Engineer: The target is a pentapeptide repeat protein from Nitrospirota, and the binder is a nanobody.

Target sequence: MENTKPPAIGLRISNDPMYRLLREGCIKEFNVKRAGGEAVDLTRCDLRGLDLRGLETDGLDFSECYFRQADLRGIDFRNAKLEGASINAAKISGAYFPIELSASEIELSLLHGTRMRYQPKP

Starting nanobody: QVQLQESGGGLVQAGGSLRLSCAASGNIDISYAMGWYRQAPGKEREFVAAILSDGSLVYADSVKGRFTISRDNAKNTVYLQMNSLKPEDTAVYYCASIFRGYWGQGTQVTVSS

In silico complex, binder last:
């Protein structure tokens, strides 16, 4: 059996001001501060239920994040890290995913909340 | 190999204008976030302006109302229109594909008092 498990690892409590901007729905301010050079660590963060539309994602690390029921429509994740993230019941129409994630991994996570695993490269 | 090439810099008097251009090679998709940064001698490189993937425009407070970033996808070129220039704007200006990490070689802008 696959060793992928539901998110059992505790979510990181983050005081990062950039993470708080996402929690508060301030996506444009987040993007502005990133363009200005503000550093951010989003790994293992709770993003469930958030409306993230408009987020600039290139270079961000969302490893092990929870996106359950988040609104991800139109977001381009192709140059972000999503290893171990879960997207159960998220809105994903128009989103792009990193090439390392197969359609099956994305579908399983969408439907069942599994953590998405990157495919090994040949 | 140069993938972003800035031009249009030079010497200008205070109050004057310059338009910088950033020509991208065909491998760089300027519809993603693009920006301008500058570095004065002895100082850290600082943010000037960005045009984000959704078309949103972002400016540093020090240049708001004076500088305008734009892009022309047909020419694969990003522009920085700089008006009401001040001696404090003197720097090497760099074009960047912000989140992809591509940088140009820079163009010198010198504003005399």
């Amino acid at each position: 059996m696959e060793n992928t498990k539901p998110p059992a690892i505790g979510l990181r409590i983050s005081n990062d001001p950039m993470y708080r901007l996402l929690r508060e729905g301030c996506i444009k301010e987040f993007n502005v501060k990133r363009a200005g050079g503000e550093a951010v660590d989003l790994t293992r963060c709770d993003l469930r239920g958030l409306d993230l539309r408009g987020l600039e994602t290139d270079g961000l690390d969302f490893s092990e994040c929870y996106f359950r029921q988040a609104d991800l429509r139109g977001i381009d994740f192709r140059n972000a890290k999503l290893e171990g993230a879960s997207i159960n019941a998220a809105k994903i129409s128009g989103a792009y995913f990193p090439i390392e994630l197969s359609a099956s991994e994305i579908e399983l996570s969408l439907l069942h909340g599994t953590r998405m695993r990157y495919q090994p490269k040949p | 190999q140069v993938q972003l090439q800035e031009s249009g810099g030079g010497l200008v008097q205070a109050g004057g204008s310059l338009r910088l251009s950033c020509a991208a090679s065909g491998n760089i998709d300027i519809s993603y976030a693009m920006g301008w940064y500058r570095q004065a001698p002895g100082k850290e490189r600082e943010f000037v302006a960005a045009i984000l993937s959704d078309g949103s425009l972002v400016y540093a407070d020090s240049v708001k109302g004076r500088f305008t970033i734009s892009r022309d996808n047909a020419k694969n070129t990003v522009y920085l229109q700089m008006n009401s220039l001040k001696p404090e704007d003197t720097a090497v200006y760099y074009c960047a594909s912000i989140f992809r990490g591509y940088w140009g070689q820079g163009t010198q802008v010198t504003v005399s008092s």

Where do they meet?

Analyst: The target's site joins a helical patch, K28, N31, V32, R34 and A35, to loops carrying the acidic E56, D58 and D76. Numbering runs sequentially along each chain, with no antibody scheme. All structures and binding effects here are computed, and none has been tested experimentally.

Engineer: With the starting nanobody as the baseline, what does L52Y in CDR2 do?

Analyst: The mutant is expected to be a much weaker binder. L52 rests against target N31 and E56, whereas tyrosine leaves no reliable placement of the nanobody. Its rigid ring may be too bulky there.

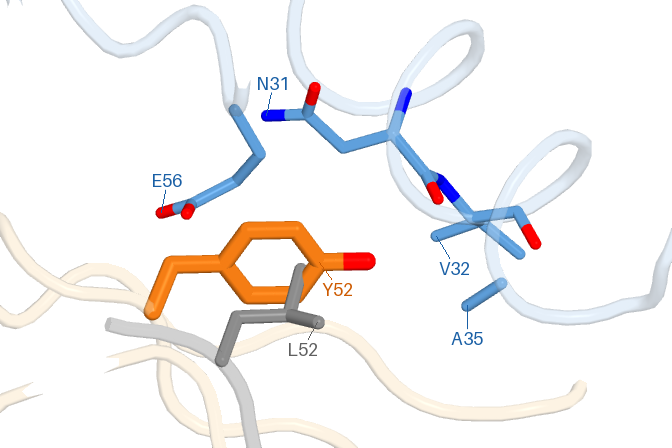
L52Y beside target N31, V32, A35 and E56, with the old side chain gray, the new one orange and target residues blue. Dashes in these pictures mark polar contacts in a single prediction; some don't hold up in repeat predictions, and the text doesn't count them.

Engineer: What about Y32D+I98F+F99Q, across CDR1 and CDR3?

Analyst: A far weaker binder is expected. In the baseline, Y32 hydrogen-bonds to target R78, I98 meets target A35, and F99 lies across target R34, A35, E56 and D58. The mutant's pose is uncertain, and no single swap can be blamed.

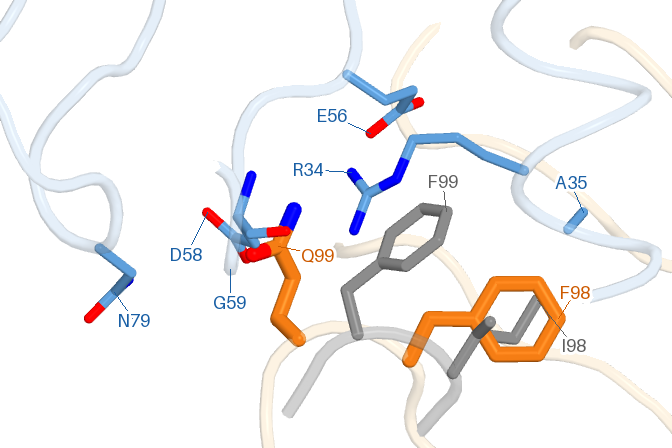
F99Q and I98F overlaid on the earlier pose, near target R34, A35, E56 and D58.

Engineer: And L52M+S53R in CDR2?

Analyst: This is expected to be a stronger binder, and it becomes the baseline. M52 keeps target N31 and exchanges contact with target E56 for A35. R53 replaces serine's hydrogen bonds to target E56 with a salt bridge. Either methionine's flexibility or the charge pairing could help.

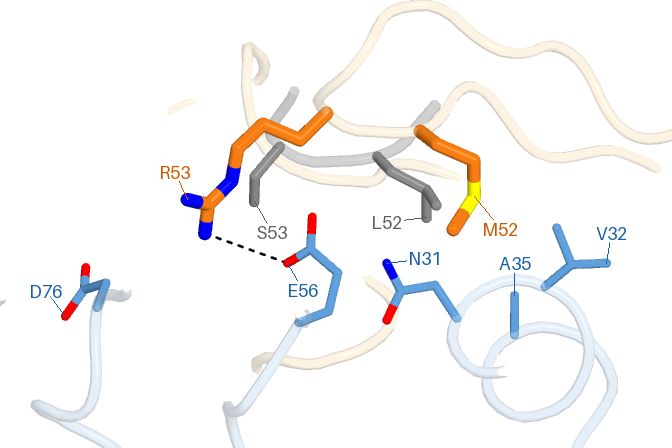
L52M and S53R with target N31, A35 and E56.

Engineer: How does S56E, in the binder's CDR2, fare?

Analyst: It is predicted to be a weaker binder, so serine stays. Serine has no stable partner, while glutamate forms a salt bridge with target K28. That attractive contact does not explain the loss.

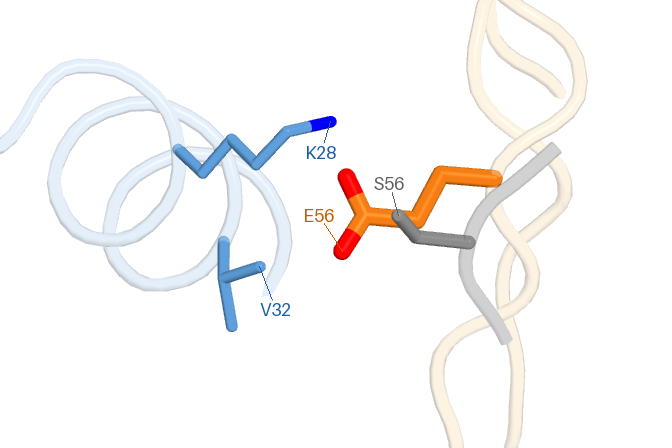
Binder S56E beside target K28 and V32.

Engineer: What comes of M52L+D54W+F99R?

Analyst: Expect a much weaker binder, with no trustworthy pose. The swaps alter M52's packing against target N31 and A35, remove the charge pairing CDR2's D54 with target K28, and replace the F99 ring. Any of these could matter.

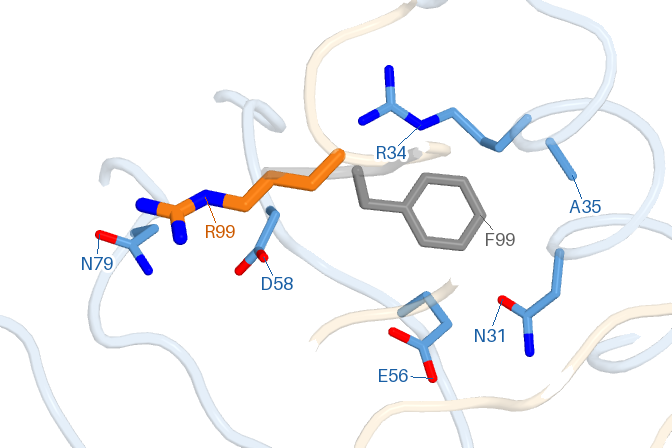
F99R among target R34, A35, E56 and D58.

Engineer: And Y32K+D54H?

Analyst: That mutant is expected to be a weaker binder. Y32, which hydrogen-bonds to target D76 in this baseline, gives way to a lysine bridging target D58 and D76, though near the positive target R78. H54 loses the bridge to target K28 and only grazes target G54. Binder R53 and R100 also lose their salt bridges, and M52 leaves target A35, so the losses may outweigh the gains.

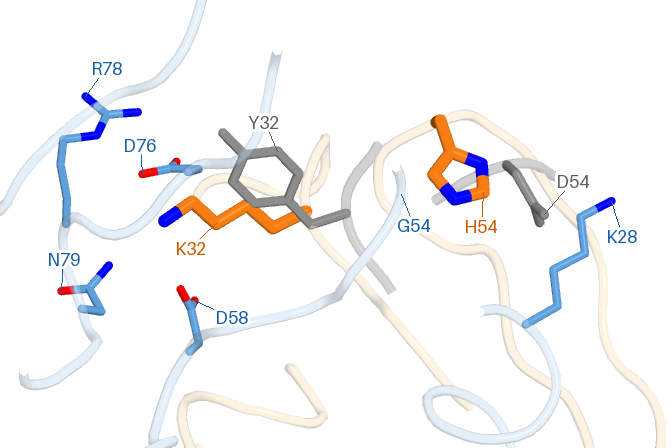
Y32K and D54H with target K28, G54, D58, D76 and R78.

Engineer: What does D54N+I98V+F99Q give?

Analyst: A far weaker binder is predicted, and its position is unresolved. Asparagine removes the charge facing target K28, valine shortens the side chain on target A35, and glutamine replaces the ring over target R34, A35 and E56. Their effects cannot be separated here.

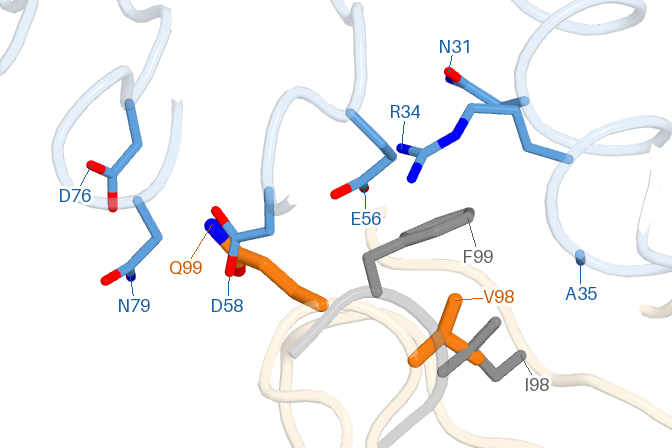
F99Q and I98V superimposed on the earlier pose, beside target R34, A35 and E56.

Engineer: How about Y32K+R53S+S56E?

Analyst: It is expected to be a stronger binder, and all three swaps enter the baseline. K32 trades tyrosine's hydrogen bond for salt bridges to target D58 and D76. S53 regains hydrogen bonds to target E56 in place of arginine's bridge, and binder E56 just brushes target K28. M52 loses target A35, and R100 its bridge to target D58. Y32K and S56E each appear in an earlier losing mutant, so context seems to matter.

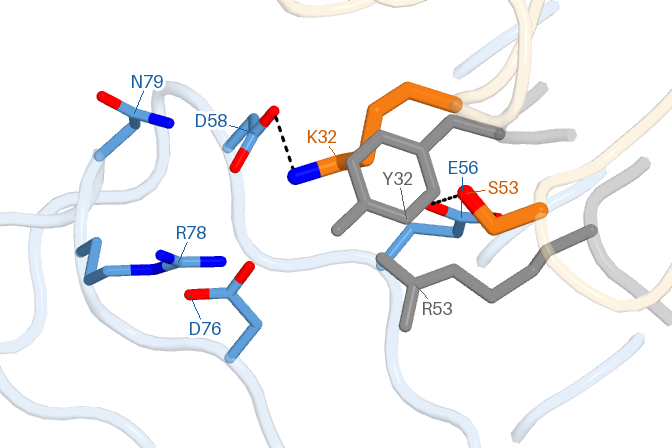
Y32K and R53S with target E56, D58 and D76.

Engineer: What happens with E56I+I98L+R100K in the binder?

Analyst: The prediction is a much weaker binder, lacking a dependable pose. Baseline I98 contacts target A35, R100 lies against target D58 and N79, and binder E56 hardly reaches target K28. The CDR3 swaps preserve chemical class but change shape, which may matter, although E56I could contribute.

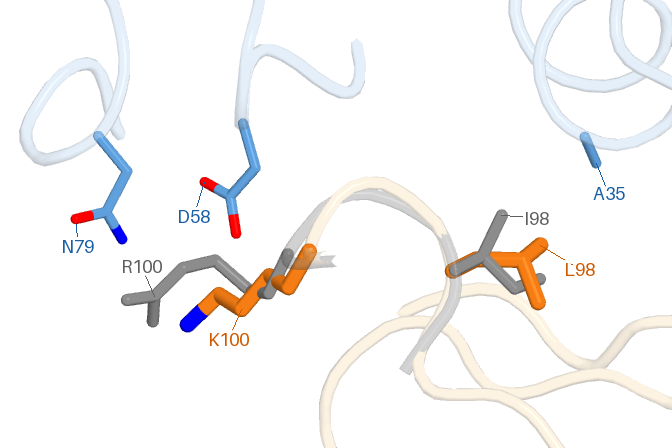
R100K and I98L near target A35, D58 and N79.

Engineer: And K32S+M52L+F99I?

Analyst: This one is expected to be a far weaker binder. Serine cannot reproduce K32's bridges to target D58 and D76, leucine adds branching beside target N31, and isoleucine lacks F99's flat face. No convincing complex emerges to show which matters most.

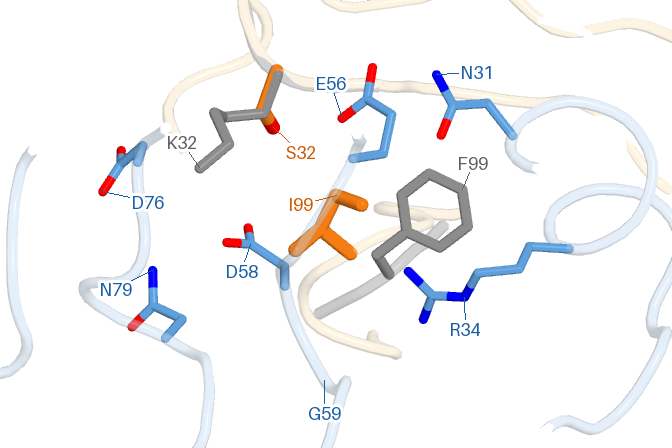
F99I and K32S placed on the earlier pose, with target R34, E56, D58 and D76.

Engineer: What about A33K+S53D+R100K?

Analyst: Again a much weaker binder is expected, with no settled placement. A33 in CDR1 skims target E56, and S53 hydrogen-bonds to it. A long lysine might crowd that spot and aspartate might repel the glutamate, while R100K alters the side chain on target D58 and N79.

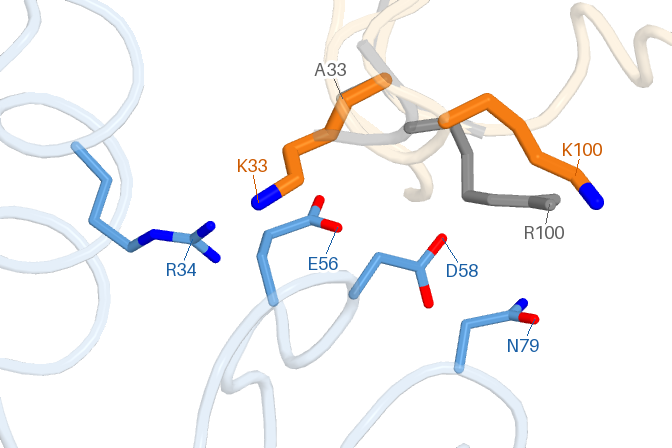
A33K and R100K overlaid on the earlier pose, near target E56, D58 and N79.

Engineer: What does R100T in CDR3 do alone?

Analyst: It makes for a much weaker predicted binder. Arginine lies along target D58 and N79, whereas threonine scarcely reaches D58. Since R100 has no salt bridge in this baseline, lost reach and packing are a plausible cause, though charge may also count.

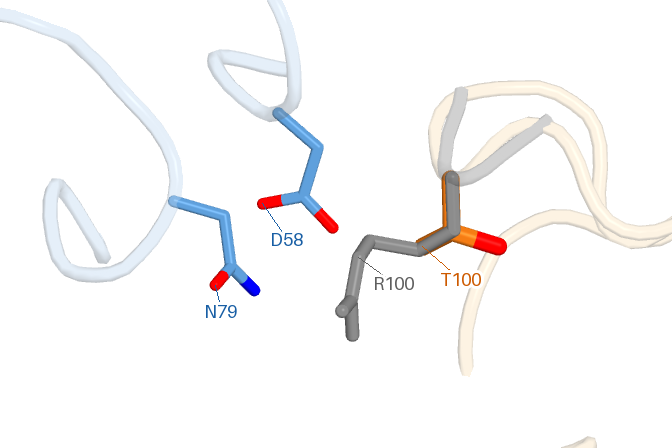
R100T beside target D58 and N79.

Engineer: And the binder swaps K32N+E56R?

Analyst: The pair is expected to give a far weaker binder. N32 loses the bridges to target D58 and D76 and finds no lasting partner. R56 contacts target K28 and V32 and hydrogen-bonds to the K28 backbone, but brings like charges together. M52 regains target A35, while S53, F99 and R100 each lose some contact with the target loops. The helix contacts apparently fail to compensate.

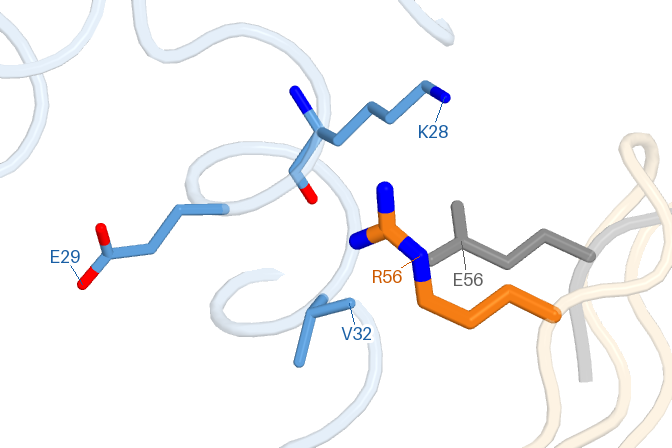
Binder E56R with target K28, E29 and V32.

Engineer: How does D54E in CDR2 fare?

Analyst: A stronger binder is expected, so E54 joins the baseline. Aspartate lightly touches target K28 and E56, and the longer glutamate lightly touches target G54 and E56. These marginal contacts do not explain the gain.

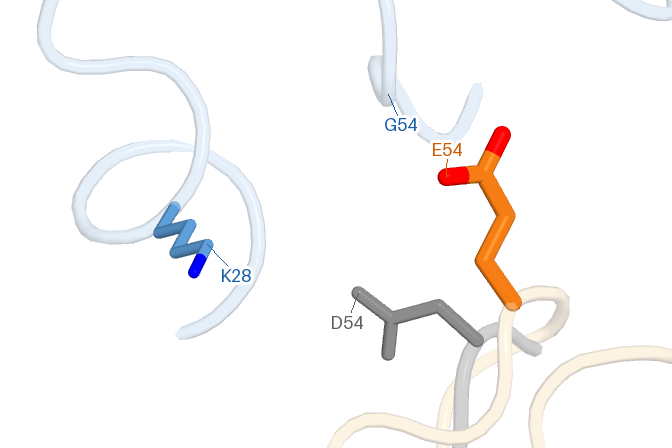
D54E near target K28 and G54.

Engineer: What about E56D+F99R in the binder?

Analyst: It is expected to be a much weaker binder, with an uncertain pose. Aspartate shortens the side chain now resting on target K28. Arginine might seem suited to target E56 and D58, but F99 also covers target A35 and the positive R34, which may suit it poorly. Neither swap is isolated.

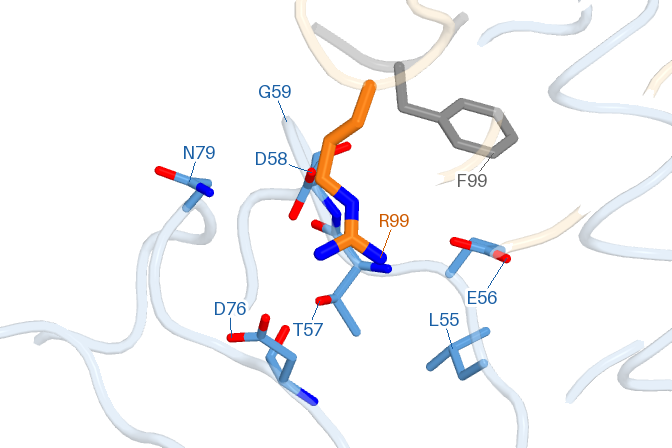
F99R superimposed on the earlier pose, near target E56, D58 and D76.

Engineer: And F99Q by itself?

Analyst: That alone gives a far weaker predicted binder. With the ring gone from target R34, A35, E56 and D58, no credible pose remains. A flexible polar amide probably cannot supply the same broad packing surface.

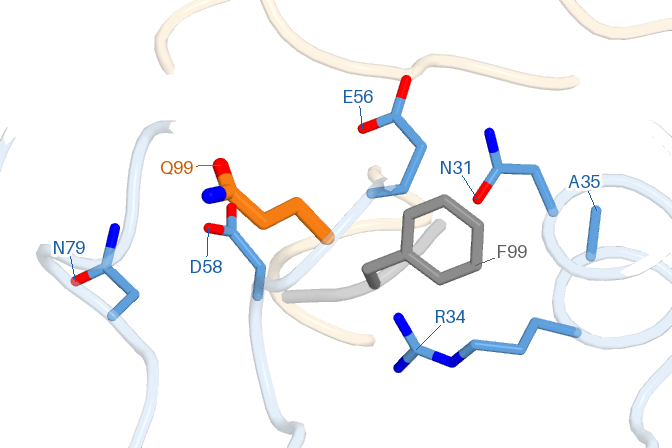
F99Q placed on the earlier pose, with target R34, A35, E56 and D58.

Engineer: What does F99L do?

Analyst: It too is expected to be a much weaker binder, so F99 stays. Leucine is hydrophobic, yet the mutant has no reliable placement on that same patch. This suggests that the ring's size and flatness matter beyond hydrophobicity.

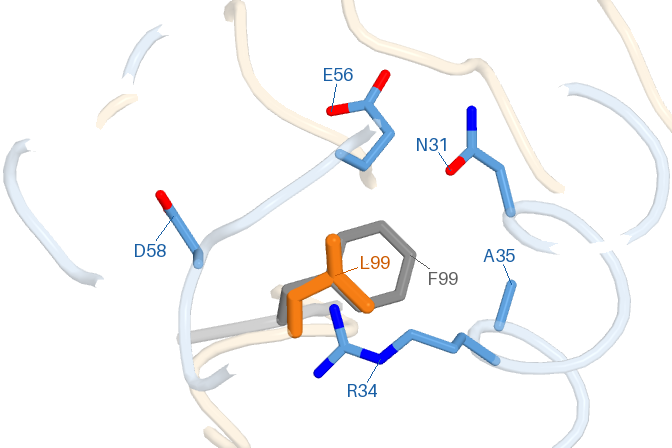
F99L among target R34, A35, E56 and D58.

Engineer: Which design comes out best overall?

Analyst: The one carrying Y32K+L52M+D54E+S56E. It is expected to be a much stronger binder than the start, with moderate confidence in its modeled interface.

Final nanobody: QVQLQESGGGLVQAGGSLRLSCAASGNIDISKAMGWYRQAPGKEREFVAAIMSEGELVYADSVKGRFTISRDNAKNTVYLQMNSLKPEDTAVYYCASIFRGYWGQGTQVTVSS

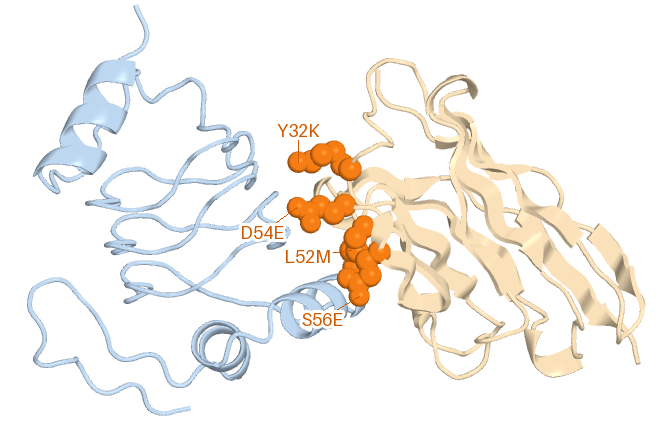
The whole final complex, with the target pale blue, the binder pale orange and side chains that differ from the start as orange spheres.

Engineer: So what does this target want from a binder?

Analyst: The predictions most clearly favor two CDR3 residues: aromatic F99 spanning the target's helix and acidic loop, and long R100 against target D58 and N79. They also favor positive K32 by target D58 and D76, small polar S53 at target E56, and flexible M52 on target N31, though that evidence comes from combined swaps. Glutamate is preferred to aspartate at binder position 54, while at binder position 56 it is favored only in combination.

Along the helix, binder Y37 hydrogen-bonds to the backbone of target A35, hydrophobic F47 and I98 rest on that alanine, and binder V58 meets target V32. None of these is varied alone.

The predictions argue against tyrosine at binder position 52, glutamine or leucine at 99, and a short threonine at 100. They also caution against judging a swap by one new salt bridge, which can appear even as expected binding weakens.